Mutating a nanobody against an HTH tetR-type domain-containing protein

The target is an HTH tetR-type domain-containing protein from Bacillota: MKAQNANHSSAKTRKLIKAAFAKMLSEKRTMDDITVTELVKRADINRGTFYIHYDDIYAVAEDYENELIDRFFDDTKLLSSKSPEAFIDSMFDYIRKNDESYKLLCRSNDILSPAQKLISIASSKLIEICYKDPVLRHRKFLELDINVFIEGLVCEYVKYCRGISAVTPEILYEYTKTWSKGFKTKPVEDEKPGVITAQTL

The starting nanobody, numbered sequentially along the chain: EVQLVESGGGLVQAGGSLRLSCAASGSTFISISSRWYRQAPGKQRELVASISFTGSTEYVDSVKGRFTISRDNAENTLYLQMNSLKPEDTAVYYCWDRSLFDDGKEYWGQGTQVTVSS

Every structure and every change in binding described here is predicted, not measured.

The first design makes L100A in the binder's CDR3, where leucine rests against target F73, I121 and K125 and its backbone hydrogen-bonds to K125. How is predicted binding affected? Negatively, and by a wide margin. The model finds no reliable pose, probably because alanine is too short to cover this greasy patch. The starting sequence stays as the parent, the best design so far, on which each new design is built.

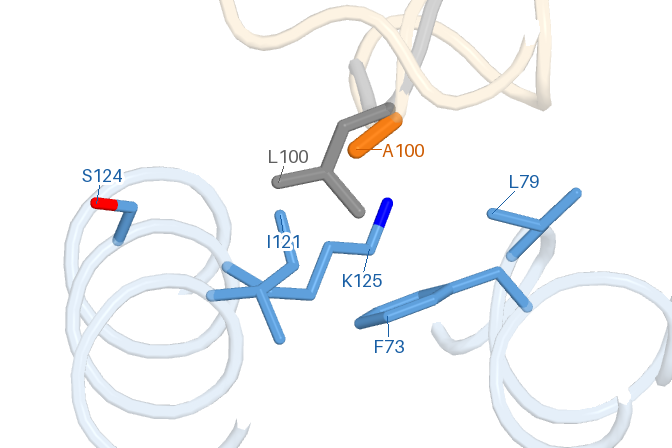
Binder mutation L100A near target F73, I121 and K125, with the old side chain gray, the new one orange and target residues blue. Dashes in these pictures mark polar contacts in a single prediction; the text goes by what most predictions agree on, which may be fewer bonds.

In CDR2, binder T54 lies against target N66, I69 and D70, hydrogen-bonding to D70 through both backbone and side chain, while S56 has no lasting contact. Do T54R and S56T together impair predicted binding? Yes, severely, and the complex becomes uncertain. Arginine may be too bulky for threonine's close fit, though the two mutations cannot be judged separately. Neither is kept.

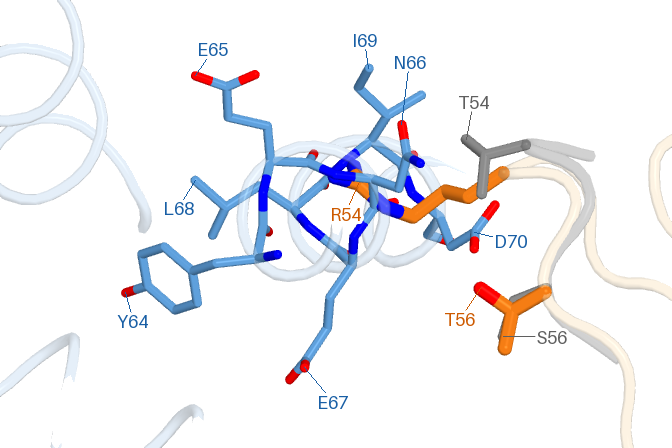
T54R and S56T, laid onto the parent's pose, near target N66, I69 and D70.

I32G removes a CDR1 side chain that touches target F73 and L79. Is the target expected to be bound less tightly? Yes, far less tightly, with no dependable pose. Glycine likely leaves these hydrophobic residues uncovered and may also loosen the loop, so I32 stays.

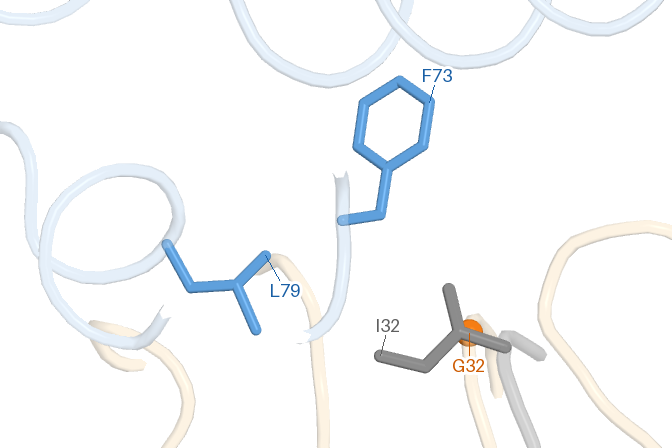
I32G beside target F73 and L79.

Binder F53, in CDR2, sits among target I69, F73, K117 and I121. What does F53L do to modelled binding? It improves it. Leucine keeps F73 and I121, gives up the other two and adds a backbone hydrogen bond to D70, while binder R98 gains a salt bridge with target D74. A smaller hydrophobic side chain may let the loop settle better against the target's helices. This design becomes the parent.

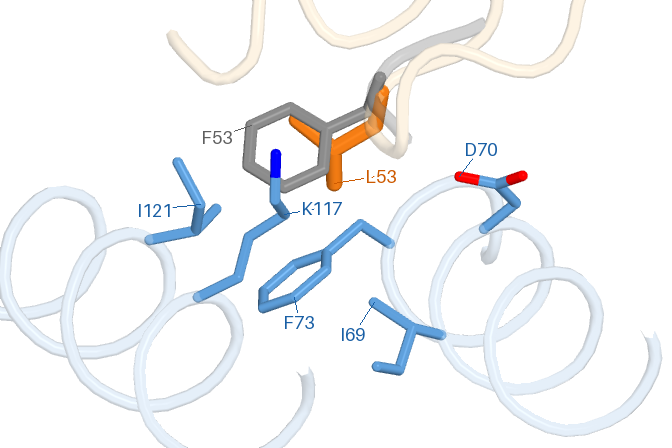
F53L among target I69, D70, F73, K117 and I121.

In CDR3, binder D102 forms a salt bridge with target K132 and a backbone hydrogen bond to E128, whose negative charge lies close to its own. Does D102L harm predicted binding? Yes, badly, and no convincing pose emerges. Leucine would remove the repulsion, but losing the salt bridge and putting a greasy group between charged residues probably costs more. The parent keeps D102.

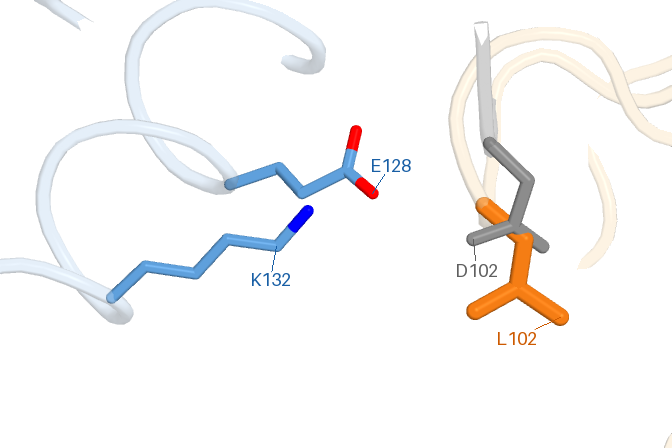
D102L near target E128 and K132.

The next design pairs S52N, at a CDR2 serine that hydrogen-bonds to target D70, with F101S, at a CDR3 ring lying on target S124 and E128. Will the modelled grip be weaker? Yes, much weaker, and the binder cannot be placed with confidence. Losing the ring's broad surface is a plausible cause, but asparagine may contribute too. Both mutations are dropped.

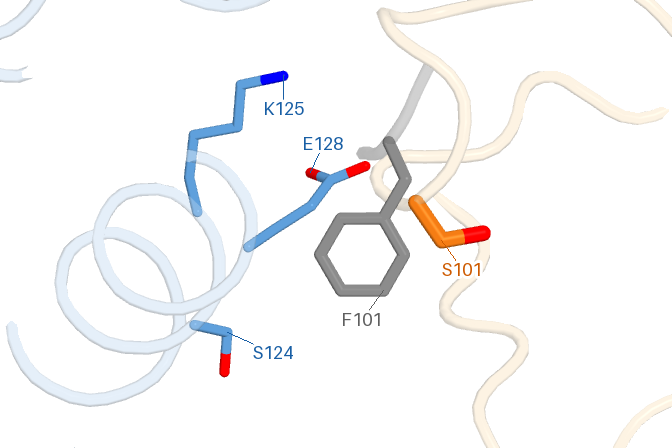
F101S near target S124, K125 and E128.

T28N changes a CDR1 residue with no consistent target contact. How does predicted binding respond? It hardly moves. Asparagine makes no regular contact either, as might be expected of a polar swap outside the interface. Binder E58 loses its salt bridge with target R14, which suggests that this bridge matters little. The parent is unchanged.

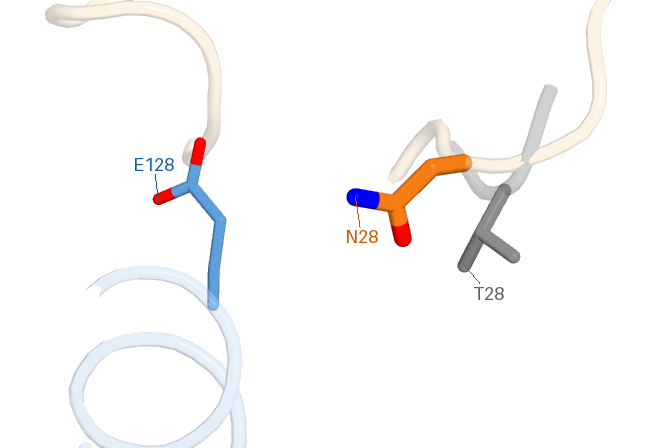
T28N, shown with target E128.

F101I, made alone, replaces the binder's ring on target S124 and E128 with a branched side chain. Does it impair computed binding? Yes, greatly. Isoleucine still touches E128 and gains a backbone hydrogen bond to K132, but misses S124. Next door, binder D102 loses its bonds to E128 and K132, while D103 pairs with target K125 and comes near the like charge of E128. The flat ring seems to hold this loop in position in a way that hydrophobicity alone does not. F101 is retained.

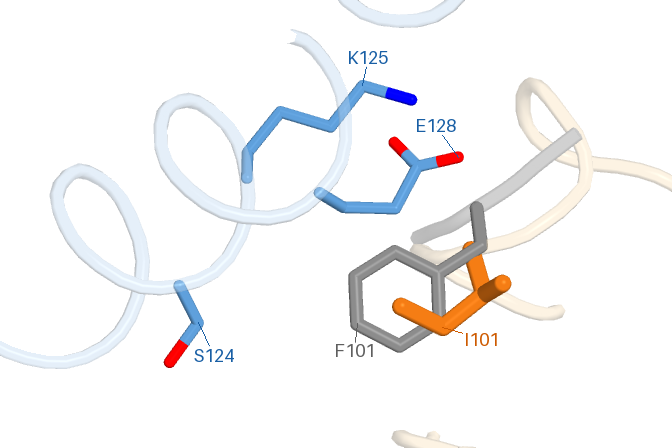
F101I near target S124, K125 and E128.

S52Y and S56R enlarge two CDR2 serines, the first hydrogen-bonded to target D70 and the second just grazing it. Is the target predicted to be held less tightly? No, more tightly. Y52 lies against D70, and R56 forms salt bridges with D63 and D70 while touching N66 and E67. Arginine's length and charge suit this acidic helix, apparently outweighing new like-charge approaches of R56 to target K18 and binder K64 to target R14, and the loss of the E58 bridge. Neither mutation is tested alone, so they share the credit and both enter the parent.

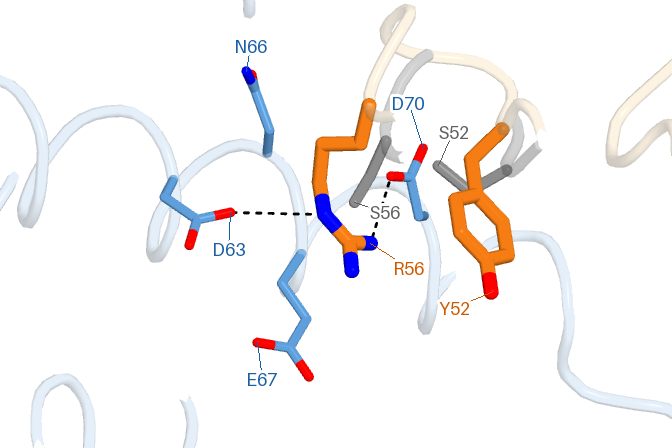
S52Y and S56R near target D63, N66, E67 and D70.

Binder G104, in CDR3, only brushes target L79. How is modelled binding affected by G104L? Very negatively. Leucine does reach T76 and L79, but three binder contacts disappear: I32 with target F73, the L53 backbone with D70, and R98 with T76. A side chain here may push the binder out of position, or the loop may need glycine's flexibility. G104 stays.

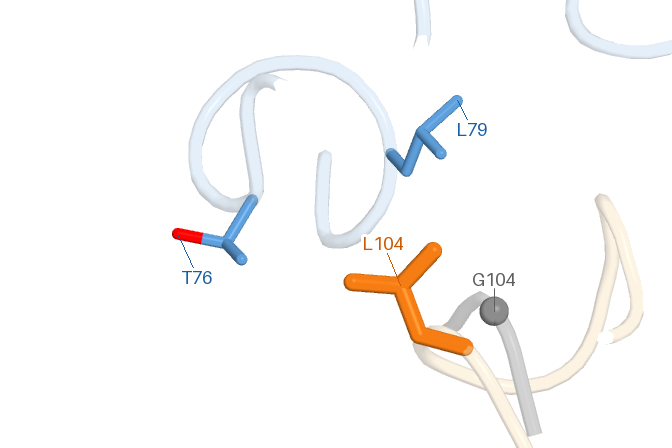
G104L beside target T76 and L79.

F101P puts proline in place of the binder's ring on target S124 and E128. Does predicted binding suffer? Yes, heavily. Proline scarcely reaches E128. Binder L100 trades target I121 for S124, R56 loses its bridge to D63, and R98 trades its hydrogen bond to T76 for one to the F73 backbone. Although binder L53 picks up K117, a small, rigid residue seems unable to support the loop as phenylalanine does. The mutation is discarded.

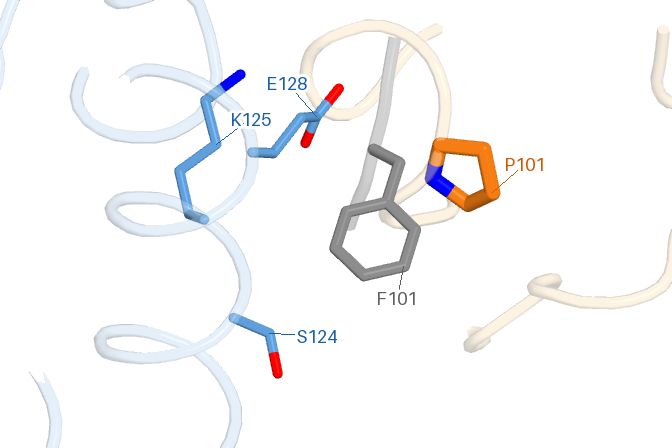
F101P near target S124, K125 and E128.

Binder Y52 rests on target D70, while R98 in CDR3 forms a salt bridge with D74 and hydrogen bonds to T76 and the D74 backbone. Should we expect looser binding after Y52F and R98P? Yes, far looser, with no trustworthy pose. Proline removes the charge and constrains the backbone, making it the likelier culprit, but the loss of tyrosine's hydroxyl is not tested separately. The parent stands.

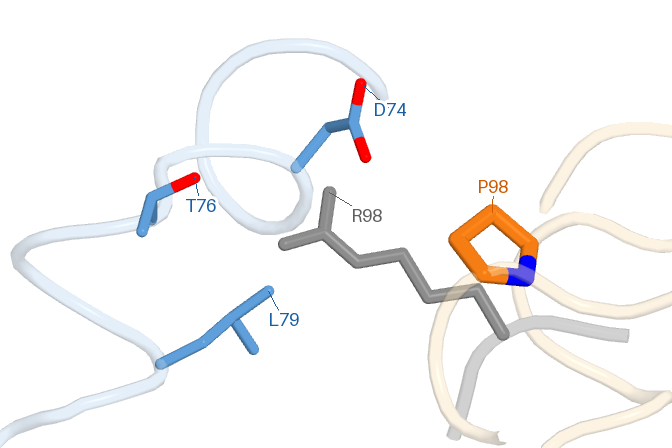
R98P, laid onto the parent's pose, near target D74, T76 and L79.

Y52E and R56G alter the binder's ring on target D70 and the arginine that bridges D63 and D70. What happens to predicted binding? It falls sharply, and the model settles on no clear pose. Together the mutations remove a positive charge and add a negative one opposite an acidic surface, which probably repels the loop. Their separate effects are unknown, and neither is carried forward.

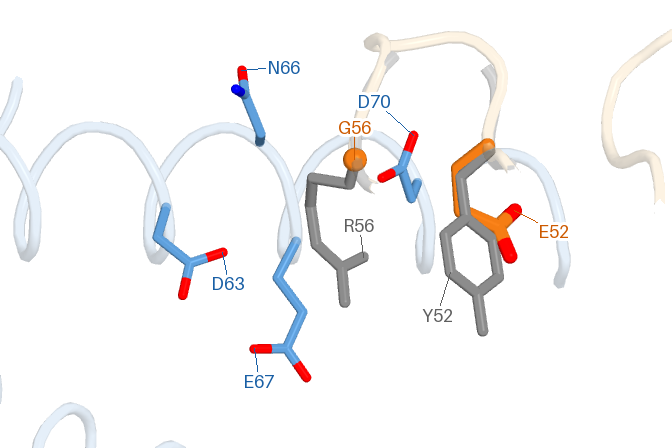
Y52E and R56G, laid onto the parent's pose, near target D63, N66, E67 and D70.

I32V shortens by one carbon the binder side chain touching target F73 and L79. Does it impair modelled binding? No, binding is left about intact. Valine keeps L79 but loses F73, while binder R98 now also touches L79 and K64 moves away from target R14. Unlike glycine, valine apparently supplies enough hydrophobic surface. With no clear gain, the parent keeps I32.

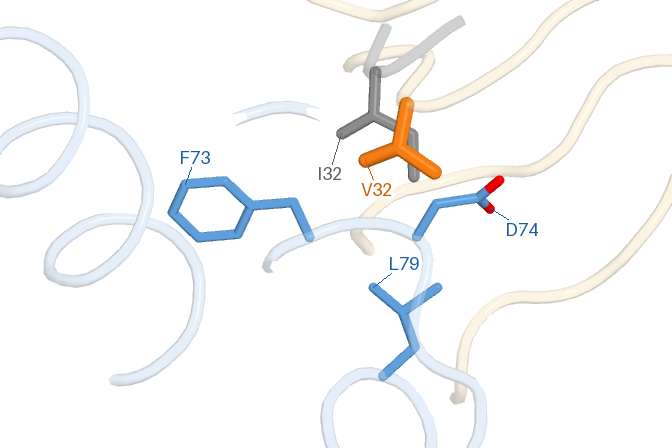
I32V near target F73, D74 and L79.

R98K changes the binder arginine that bridges target D74 and hydrogen-bonds to T76 and the D74 backbone. Will the target be bound less tightly in the prediction? No, more tightly. Lysine keeps only the salt bridge, but binder I32 now touches D74 and the L53 backbone gains a hydrogen bond to target K117. The charge seems to be what matters, and a slimmer side chain may let the surfaces fit more closely. This is the new parent.

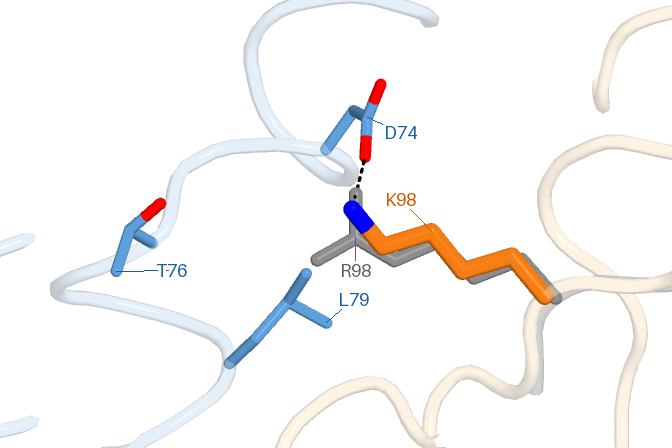
R98K near target D74, T76 and L79.

G104N adds a polar side chain where the binder's glycine skims target L79. How does computed binding fare? Much worse. Asparagine touches L79 and binder D103 gains a bridge to target K132, but I32 loses F73 and D74, and L53 loses its hydrogen bond to K117. As with leucine, a local gain comes with losses elsewhere, suggesting a need for glycine's small size or flexibility. The mutation is not kept.

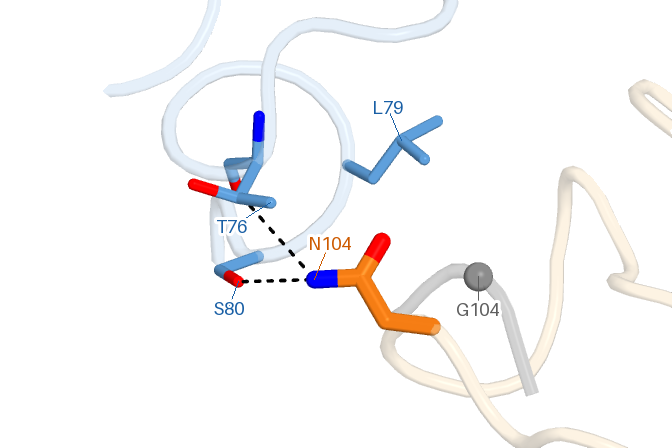
G104N near target T76, L79 and S80.

Binder I32 now touches target F73, D74 and L79, and F101 still lies on S124 and E128. Do I32L and F101R together impair predicted binding? Yes, by a large margin. L32 keeps F73 and L79 but not D74, and R101 forms a salt bridge with E128 but misses S124. Binder D103 gains contacts with target L79 and K125, while L53, R56 and L100 lose theirs with K117 (the hydrogen bond), D63 and I121 respectively. The other replacements of F101 make the lost ring a likely cause, though I32L may share the blame. Neither is adopted.

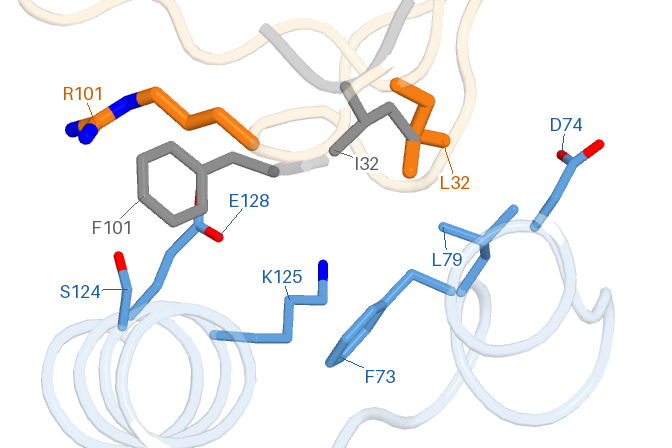
I32L near target F73, D74 and L79, and F101R near target S124, K125 and E128.

The best design overall carries S52Y, F53L, S56R and R98K. It is predicted to bind far better than the starting nanobody, with a confidently modelled interface: EVQLVESGGGLVQAGGSLRLSCAASGSTFISISSRWYRQAPGKQRELVASIYLTGRTEYVDSVKGRFTISRDNAENTLYLQMNSLKPEDTAVYYCWDKSLFDDGKEYWGQGTQVTVSS

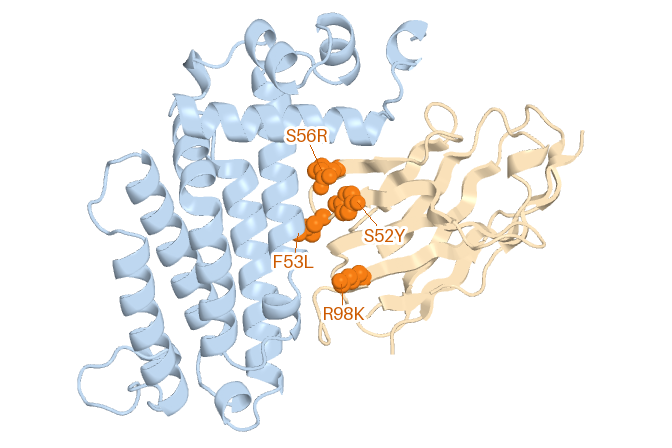
The whole final complex, with the target pale blue, the binder pale orange and the side chains that differ from the start as orange spheres.

The predictions favor a binder that covers target F73, L79 and I121 with medium-sized hydrophobic side chains: isoleucine or valine at binder position 32, leucine over phenylalanine at 53, and leucine at 100. Cutting 32 back to glycine or 100 to alanine is strongly disfavored. Against target S124 and E128 they favor phenylalanine at 101, since every design that replaces it fares much worse.

Around that core, the predictions favor complementary charge. The target's acidic D63, D70 and D74 suit arginine at binder 56, tested alongside tyrosine at 52, and lysine at 98, while target K132 suits aspartate at 102. Threonine at 54 is best left on D70, though that evidence comes from a paired mutation. They argue against making CDR2 more acidic, against proline at 101 and probably 98, and against filling the space at G104, where both side chains tried add contacts of their own but cost the binder others.